# Changing a nanobody against ester cyclase

The target is an ester cyclase from Alphaproteobacteria.

Target sequence: MSAETNRQLVETFFNVMWNSWSEEAMREILAADIDFRGSIGLHVTGHDGFRGYMQTIRDAFPDFHNRIDDIIATDDRAVARLTYSGTHQGELLGHAPTGRRIEYAGVALFTMTADRISKVWVLGDLWGLMQQISDGE

Starting nanobody, numbered sequentially along its chain: QVQLQESGGGLVQAGGSLRLSCAASAAIDDLLFVGWYRQAPGKERAAAAAAFWDGTTHAADSVKGRFTISRDNAKNTVYLQMNSLKPEDTAVYYCAALGDDVNLPMYWGQGTQVTVSS

Predicted structure:
Amino acid sequence: MSAETNRQLVETFFNVMWNSWSEEAMREILAADIDFRGSIGLHVTGHDGFRGYMQTIRDAFPDFHNRIDDIIATDDRAVARLTYSGTHQGELLGHAPTGRRIEYAGVALFTMTADRISKVWVLGDLWGLMQQISDGE
Amino acid sequence: QVQLQESGGGLVQAGGSLRLSCAASAAIDDLLFVGWYRQAPGKERAAAAAAFWDGTTHAADSVKGRFTISRDNAKNTVYLQMNSLKPEDTAVYYCAALGDDVNLPMYWGQGTQVTVSS
């Protein structure tokens, strides 16, 4: 696969699948056995597992948004630097909803196999997020 | 499923120290983090300290420098050393862990009361 094709997969992953909550995009771009670790550290596999992870994020942040700050792509790998944002409207990581706007950084590492994303490993600023959703600490 | 059991709470004078323990029923080194939450009277529960999978530890600004989290992976136990205690540290302290199950990601202990008298 070309670096340009892999860059477009990453753009679709964030701008369509995540930012529009698109089930159709998920089925088109993710391998059936996708191995995913997200910005809050949860590890899931497969389309069903990924859907559950998306629902966890959506429940906490119905307006969750991924801003792509940078993409570096090769013929079989990609890296994206992200700024995540949303409004804290559901329980997350033991914290009741606060109504606060949150913003945190992350880096996602992608592996592509057979024109699909087969692995994503995300390191997010989880403690920074936890402090933003803490009430009065 | 991981079960967490806290111990070590009690009544202490301001300026004193306590050490909380949290025994886990399964290995804790596979978890994203283990930590301590607290709920003061009339307030929401909030994270006070956490130890992450990568060996890093963190404490909330309100307790930084006074509370230290540590763990003994061989004993599946997490500790919270609380020094220079203040009346505002009075709360129920809960051990918590973040697991990898998207349907039940958080595990909680039953809580242990810490009361700091002035």
């Amino acid at each position: 696969m070309s670096a340009e094709t892999n860059r477009q997969l990453v753009e679709t992953f964030f701008n369509v699948m995540w930012n529009s909550w698109s089930e159709e995009a998920m089925r088109e771009i993710l391998a059936a056995d996708i191995d995913f670790r997200g910005s809050i550290g949860l590890h899931v596999t497969g389309h069903d597992g990924f859907r559950g992870y998306m629902q966890t994020i959506r429940d906490a942040f119905p307006d969750f948004h991924n801003r792509i700050d940078d993409i570096i792509a090769t013929d079989d790998r990609a890296v994206a630097r992200l700024t995540y944002s949303g409004t804290h409207q559901g329980e997350l990581l033991g914290h009741a909803p606060t109504g606060r706007r949150i913003e945190y950084a992350g880096v996602a590492l992608f592996t592509m196999t057979a024109d699909r994303i087969s692995k994503v490993w995300v390191l997010g600023d989880l403690w920074g997020l936890m402090q933003q959703i803490s009430d009065g600490e | 499923q991981v079960q967490l059991q806290e111990s070590g709470g009690g009544l202490v004078q301001a300026g004193g120290s306590l050490r909380l323990s949290c025994a886990a029923s399964a290995a804790i080194d596979d978890l994203l983090f283990v930590g301590w939450y607290r709920q003061a009277p009339g307030k929401e529960r909030a994270a006070a300290a956490a130890a992450f999978w990568d060996g890093t530890t963190h404490a909330a600004d309100s307790v930084k420098g006074r509370f230290t989290i540590s763990r003994d992976n061989a004993k599946n136990t997490v500790y919270l050393q609380m020094n220079s205690l203040k009346p505002e540290d009075t709360a129920v302290y809960y051990c918590a862990a973040l697991g990898d199950d998207v349907n039940l990601p958080m595990y909680w202990g039953q809580g242990t009361q810490v009361t700091v008298s002035s």

All structures and binding outcomes here are computed predictions, and none comes from an experiment.

## Round 1: Trp53Val, His58Trp, Leu98Met, Asp100Thr

Q: How do these four changes compare with the starting binder, our first reference?

A: They are predicted to impair binding greatly. In the reference, binder His58 rests against target Trp127 and binder Leu98 against target Leu42 and Leu93, while the other two residues only graze the target. The variant cannot be placed reliably, so its contacts are unknown and the reference stays.

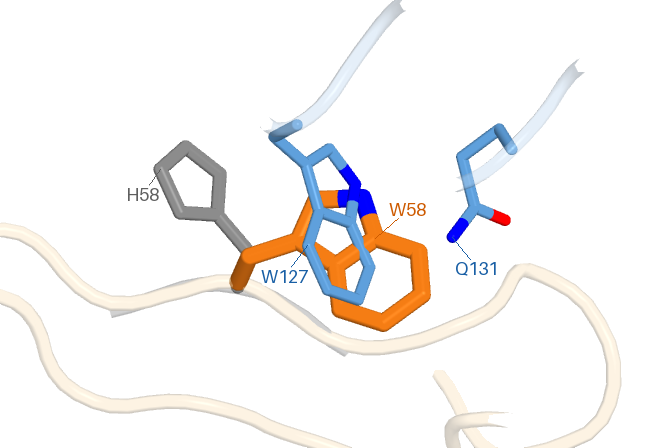
His58Trp is overlaid on the reference pose near target Trp127 and Gln131, with the old side chain gray, the new one orange and target residues blue. Here and below, any dashes link polar atoms that lie close in one sampled model; the text goes by what most predictions agree on, which may be fewer bonds.

## Round 2: His58Asp

Q: What does a negative charge at position 58 of the binder's CDR2 loop do?

A: The variant ranks lower and is dropped. The binder shifts to a different pose, where Asp58 hydrogen-bonds to target Thr74 and the backbone of target Asp75 and Asp76. Losing the histidine's contact with target Trp127 may contribute, as may the like charge of nearby Asp76.

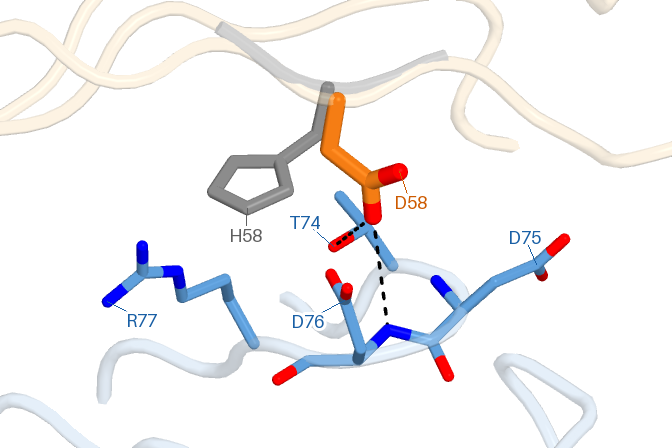
His58Asp is shown near target Thr74, Asp75, Asp76 and Arg77, with the old binder overlaid on the new pose.

## Round 3: Leu32Asn, Phe33Val, His58Tyr, Val102His

Q: What follows from these changes across all three binder loops?

A: A much weaker binder is expected, so the reference stands. Binder Leu32 originally touches target Gly41 and Leu126, binder Phe33 meets target Met130, and binder Val102 meets target Val44, Gly52 and Tyr53. Smaller or more polar side chains may suit these largely nonpolar patches poorly, but no dependable pose emerges to show it.

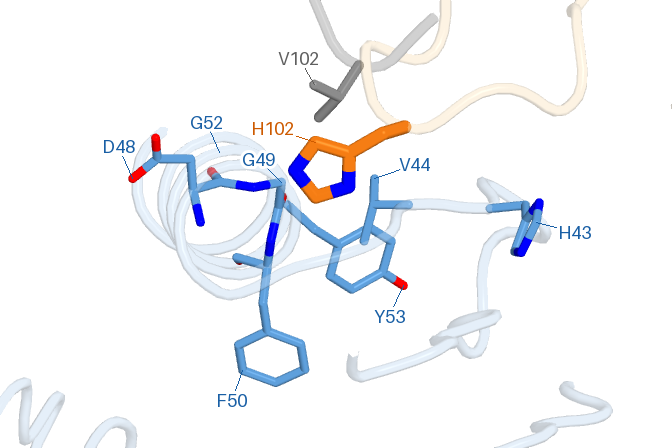
Val102His is overlaid on the reference pose near target His43, Val44, Gly52 and Tyr53.

## Round 4: Leu32Met, Leu98Thr, Asp100Leu, Met106Gln

Q: How does the binder fare with one CDR1 change and three in CDR3?

A: It ranks far lower and is set aside. Binder Leu98 and Met106 both lie against target Leu93 in the reference, and both become polar. That could cost hydrophobic contact, although the new pose is uncertain and no single change can be blamed.

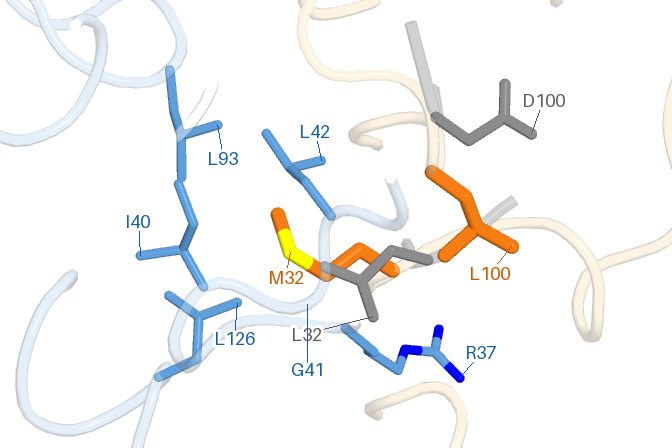
Leu32Met and Asp100Leu appear with target Arg37, Gly41, Leu42 and Leu126.

## Round 5: Phe33Leu, Ala59Pro, Leu98Ala, Asp100Asn

Q: What happens when two side chains shrink, a proline enters and a charge goes?

A: Predicted binding is severely impaired, and nothing is kept. The smaller binder residues 33 and 98 may reach less well toward target Met130, Leu42 and Leu93, and proline may strain the binder backbone near target Trp127. Without a trustworthy pose, both ideas remain guesses.

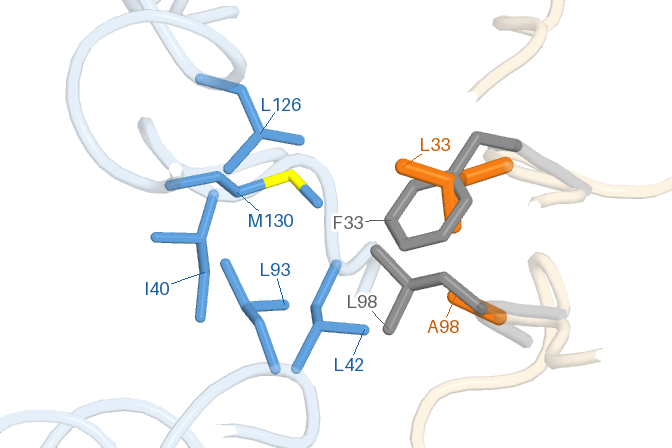
Phe33Leu and Leu98Ala are overlaid on the reference pose near target Leu42, Leu93, Leu126 and Met130.

## Round 6: Leu32Phe, Ala59Thr

Q: What comes of enlarging binder residues 32 and 59?

A: This pair ranks far below the reference, which stays. Binder Leu32 sits against target Gly41 and Leu126, and binder Ala59 just brushes target Trp127. Either replacement might crowd its site, but the variant's placement is too uncertain to tell.

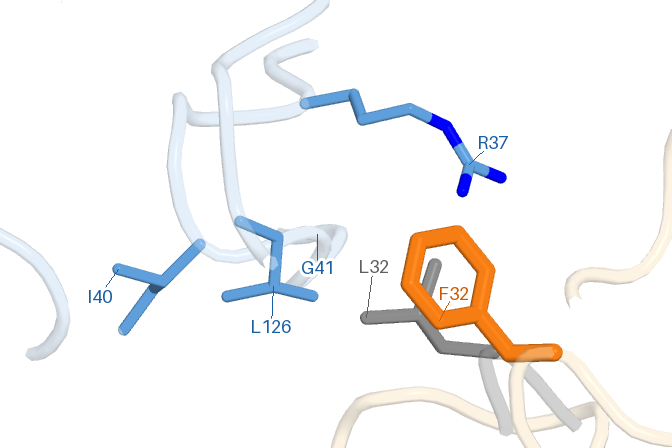
Leu32Phe is shown with target Arg37, Ile40, Gly41 and Leu126.

## Round 7: Leu32Ile, Ala50Gly, His58Tyr, Leu98Phe

Q: How does the binder respond to isoleucine, glycine and two aromatic replacements?

A: It is expected to bind much more weakly, and the set is discarded. Binder Ala50 and His58 both touch target Trp127 in the reference, while the two binder leucines meet target Gly41, Leu42, Leu93 and Leu126. No reliable complex is predicted, so contacts cannot single out a cause.

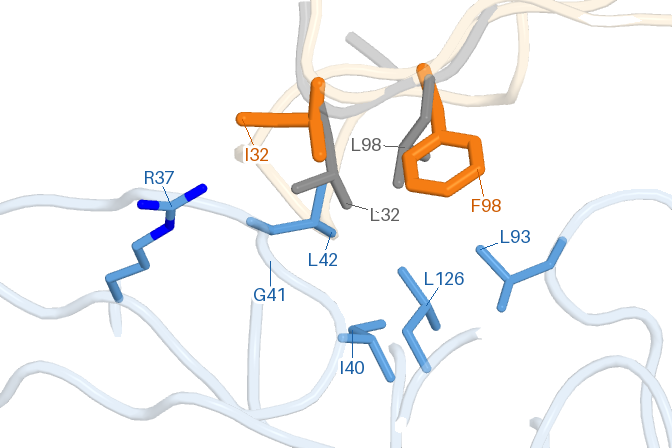
Leu98Phe and Leu32Ile are overlaid on the reference pose near target Gly41, Leu42, Leu93 and Leu126.

## Round 8: Leu32Gln, Pro105Met

Q: What do glutamine at binder position 32 and methionine at 105 do?

A: Predicted binding is about unchanged, and so the reference remains. Binder Gln32 still touches target Gly41 and trades contact with target Leu126 for a hydrogen bond to target Arg37. Binder Phe33 picks up that leucine, which may compensate. Binder residue 105 has no lasting contact before or after.

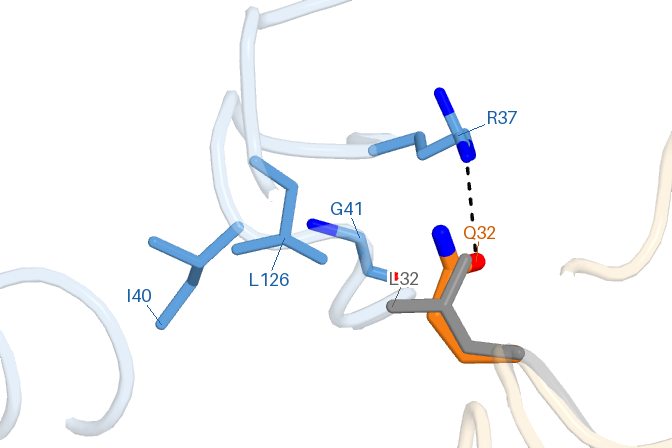
Leu32Gln appears with target Arg37, Ile40, Gly41 and Leu126.

## Round 9: Leu32Ile

Q: How does Leu32Ile fare on its own?

A: It is predicted to improve binding, and the variant becomes the reference. Binder residue 32 keeps target Gly41 and exchanges target Leu126 for Leu42. Isoleucine branches closer to the backbone, which may fit this stretch of the target better. Round 7's loss therefore seems to come from the other changes or their combination.

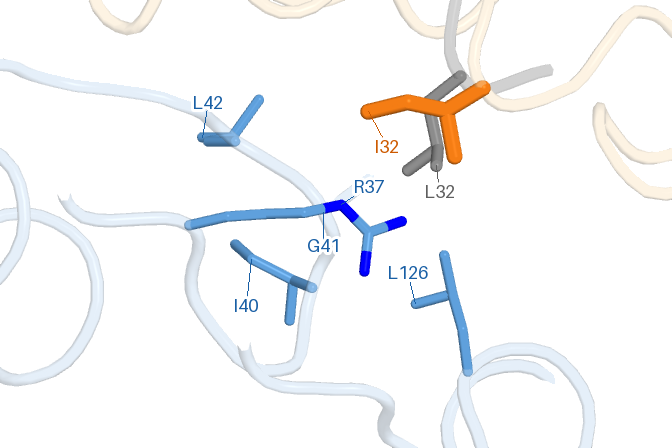
Leu32Ile is shown with target Arg37, Ile40, Gly41, Leu42 and Leu126.

## Round 10: Phe52Leu, Leu98Arg

Q: What results from removing a ring at binder position 52 and adding a charge at 98?

A: The variant ranks far lower and is dropped. In the reference, binder Phe52 covers target Leu126 and Trp127, and binder Leu98 touches target Leu93. Less coverage or a charge beside nonpolar surface could be costly, though the new contacts cannot be established.

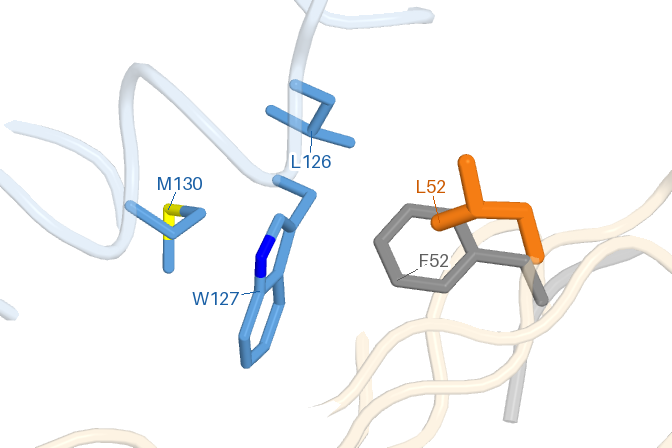
Phe52Leu appears with target Leu126, Trp127 and Met130.

## Round 11: Phe33Tyr, His58Tyr, Leu98Ile, Pro105Leu

Q: How do two tyrosines and two aliphatic replacements affect the binder?

A: Together they are predicted to impair binding sharply, and none is retained. In the reference, these four positions meet target Leu126 and Met130, Trp127, Leu93, and Leu42, respectively. The variant finds no convincing pose, leaving the loss unexplained.

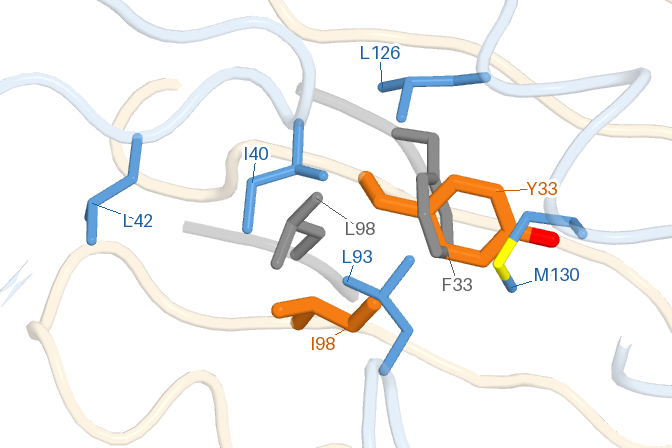
Leu98Ile and Phe33Tyr are shown with target Leu42, Leu93, Leu126 and Met130.

## Round 12: Gly99Trp

Q: What happens when this CDR3 glycine becomes tryptophan?

A: A far weaker binder is expected, so the reference holds. Either residue only skims target Leu42. Elsewhere, binder Tyr37 and Arg45 lose hydrogen bonds to the backbone of target Leu93 and Gly94, and binder Glu44 nears the like-charged target Asp135. The bulky ring may act indirectly by reshaping the loop, since its own contacts do not explain the drop.

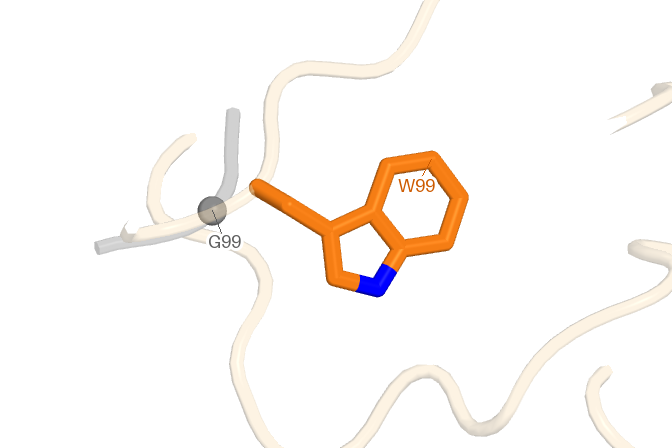
Gly99Trp is shown with no target residue close enough to draw.

## Round 13: Phe33Ile, Phe52Pro

Q: What is the effect of replacing these two binder phenylalanines?

A: The variant ranks about level and is not adopted. Binder Ile33 preserves contact with target Leu126 and Met130, whereas binder Pro52 leaves target Trp127 and only grazes Leu126. New contacts, including a salt bridge from binder Asp100 to target Arg37, may offset the loss.

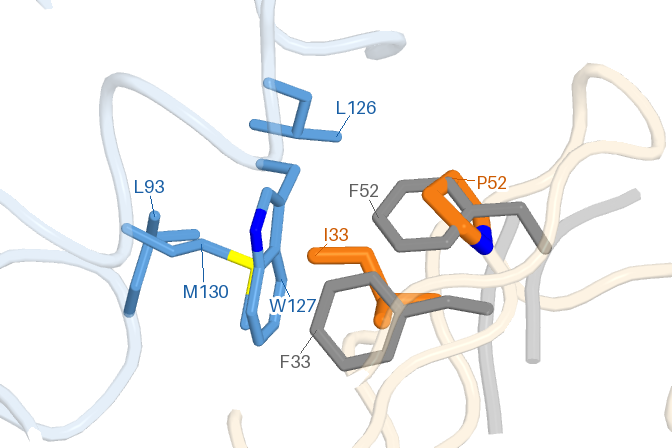
Phe33Ile and Phe52Pro appear with target Leu93, Leu126, Trp127 and Met130.

## Round 14: Leu98His

Q: How does histidine compare with leucine at binder position 98?

A: Expected binding is much the same, and the reference keeps leucine. Binder His98 maintains contact with target Leu93 and adds target Leu42. This suggests the site can accept a polar side chain of similar bulk.

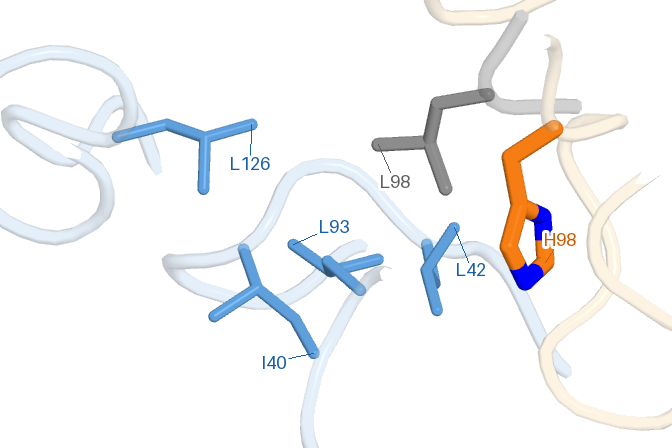
Leu98His is shown with target Ile40, Leu42, Leu93 and Leu126.

## Round 15: Gly99Pro, Val102Leu

Q: What do a proline and a longer aliphatic side chain do in CDR3?

A: The pair ranks higher and joins the reference. Binder Leu102 keeps valine's contacts with target Leu42 and Val44 and also reaches target Gly52. Binder Pro99 has no persistent contact but may stiffen the loop. Either change could be responsible.

Binder Tyr37 also gains a hydrogen bond to target His95. The lost backbone bonds and the close like charges of round 12 recur here, so they are unlikely to explain that earlier drop alone.

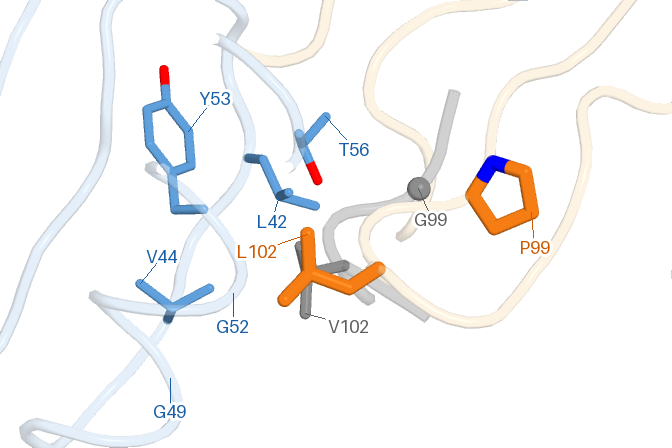
Val102Leu and Gly99Pro appear with target Leu42, Val44, Gly52 and Tyr53.

## Round 16: Asp54Glu, His58Asn, Leu98Gln, Asp100Asn

Q: How does the binder fare with a longer acid and three amides?

A: It is expected to be a stronger binder and becomes the reference. Binder Glu54, Asn58 and Gln98 retain contact with target Leu123, Trp127 and Leu93, respectively. Binder Asn100 gives up the salt bridge to target Arg37, keeps the hydrogen bond to the backbone of target His43, and adds contact with target Leu42. A neutral amide may sit more comfortably beside that leucine, but no change is isolated.

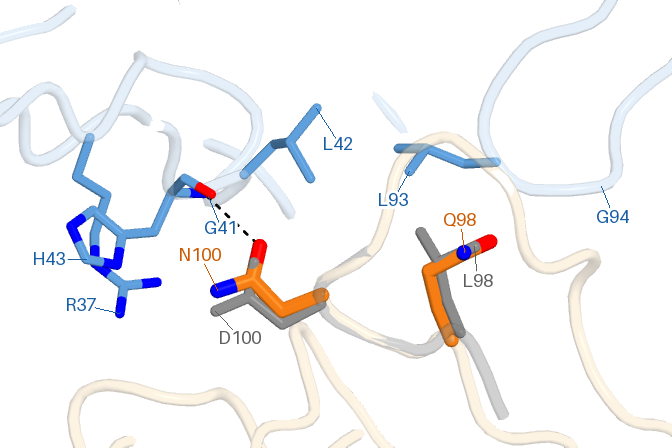
Asp100Asn and Leu98Gln are shown with target Arg37, Leu42, His43 and Leu93.

## Round 17: Asn103Asp

Q: What does a negative charge at binder position 103 do?

A: It makes little difference to predicted binding, and the reference stays. Neither side chain holds a consistent contact with the target, which probably explains the result.

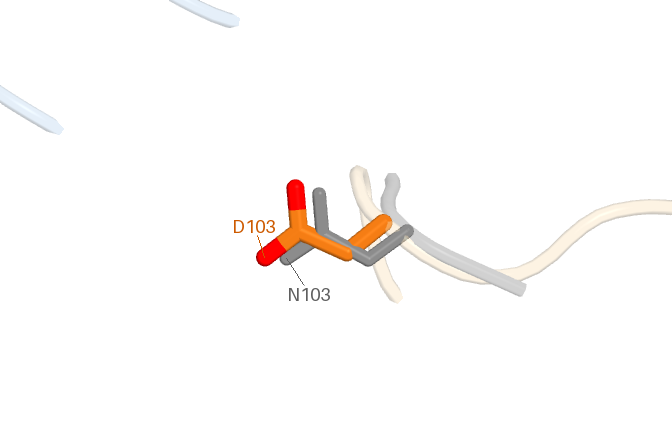
Asn103Asp is shown with no target residue near enough to draw.

## The design with Leu32Ile, Asp54Glu, His58Asn, Leu98Gln, Gly99Pro, Asp100Asn and Val102Leu

The best design overall carries the changes from rounds 9, 15 and 16. It ranks far higher than the start, and its interface is predicted with confidence.

Final sequence: QVQLQESGGGLVQAGGSLRLSCAASAAIDDLIFVGWYRQAPGKERAAAAAAFWEGTTNAADSVKGRFTISRDNAKNTVYLQMNSLKPEDTAVYYCAAQPNDLNLPMYWGQGTQVTVSS

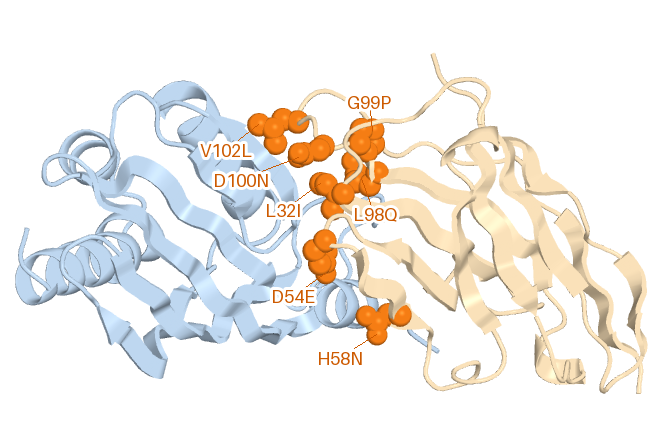
The whole final complex shows the target in pale blue, the binder in pale orange and side chains that differ from the start as orange spheres.

## What this target wants from a binder

The predictions favor covering the target's helical patch of Leu126, Trp127 and Met130 with mostly nonpolar side chains. Binder Phe33, Ala47, Ala50 and Phe52 do this, joined by the neutral Asn58. The two rings appear replaceable, since isoleucine and proline together rank about level.

Along target Gly41 to Val44, they favor isoleucine at binder position 32, the only gain traced to a single change. Binder Pro99, an amide at 100 that bonds to the target backbone, and an aliphatic Leu102 are favored as parts of groups. Beside target Leu93, binder position 98 accommodates the medium-sized leucine, histidine or glutamine.

The binder's framework also contributes modelled contacts. Its Tyr37 bonds to target His95, and its Arg38 and Ser62 engage target Glu137, though no round changes these positions.

The predictions argue against aspartate at binder position 58 and tryptophan at 99. They also favor caution in replacing several contact residues at once: most such sets rank far lower, and one conceals a change that helps alone.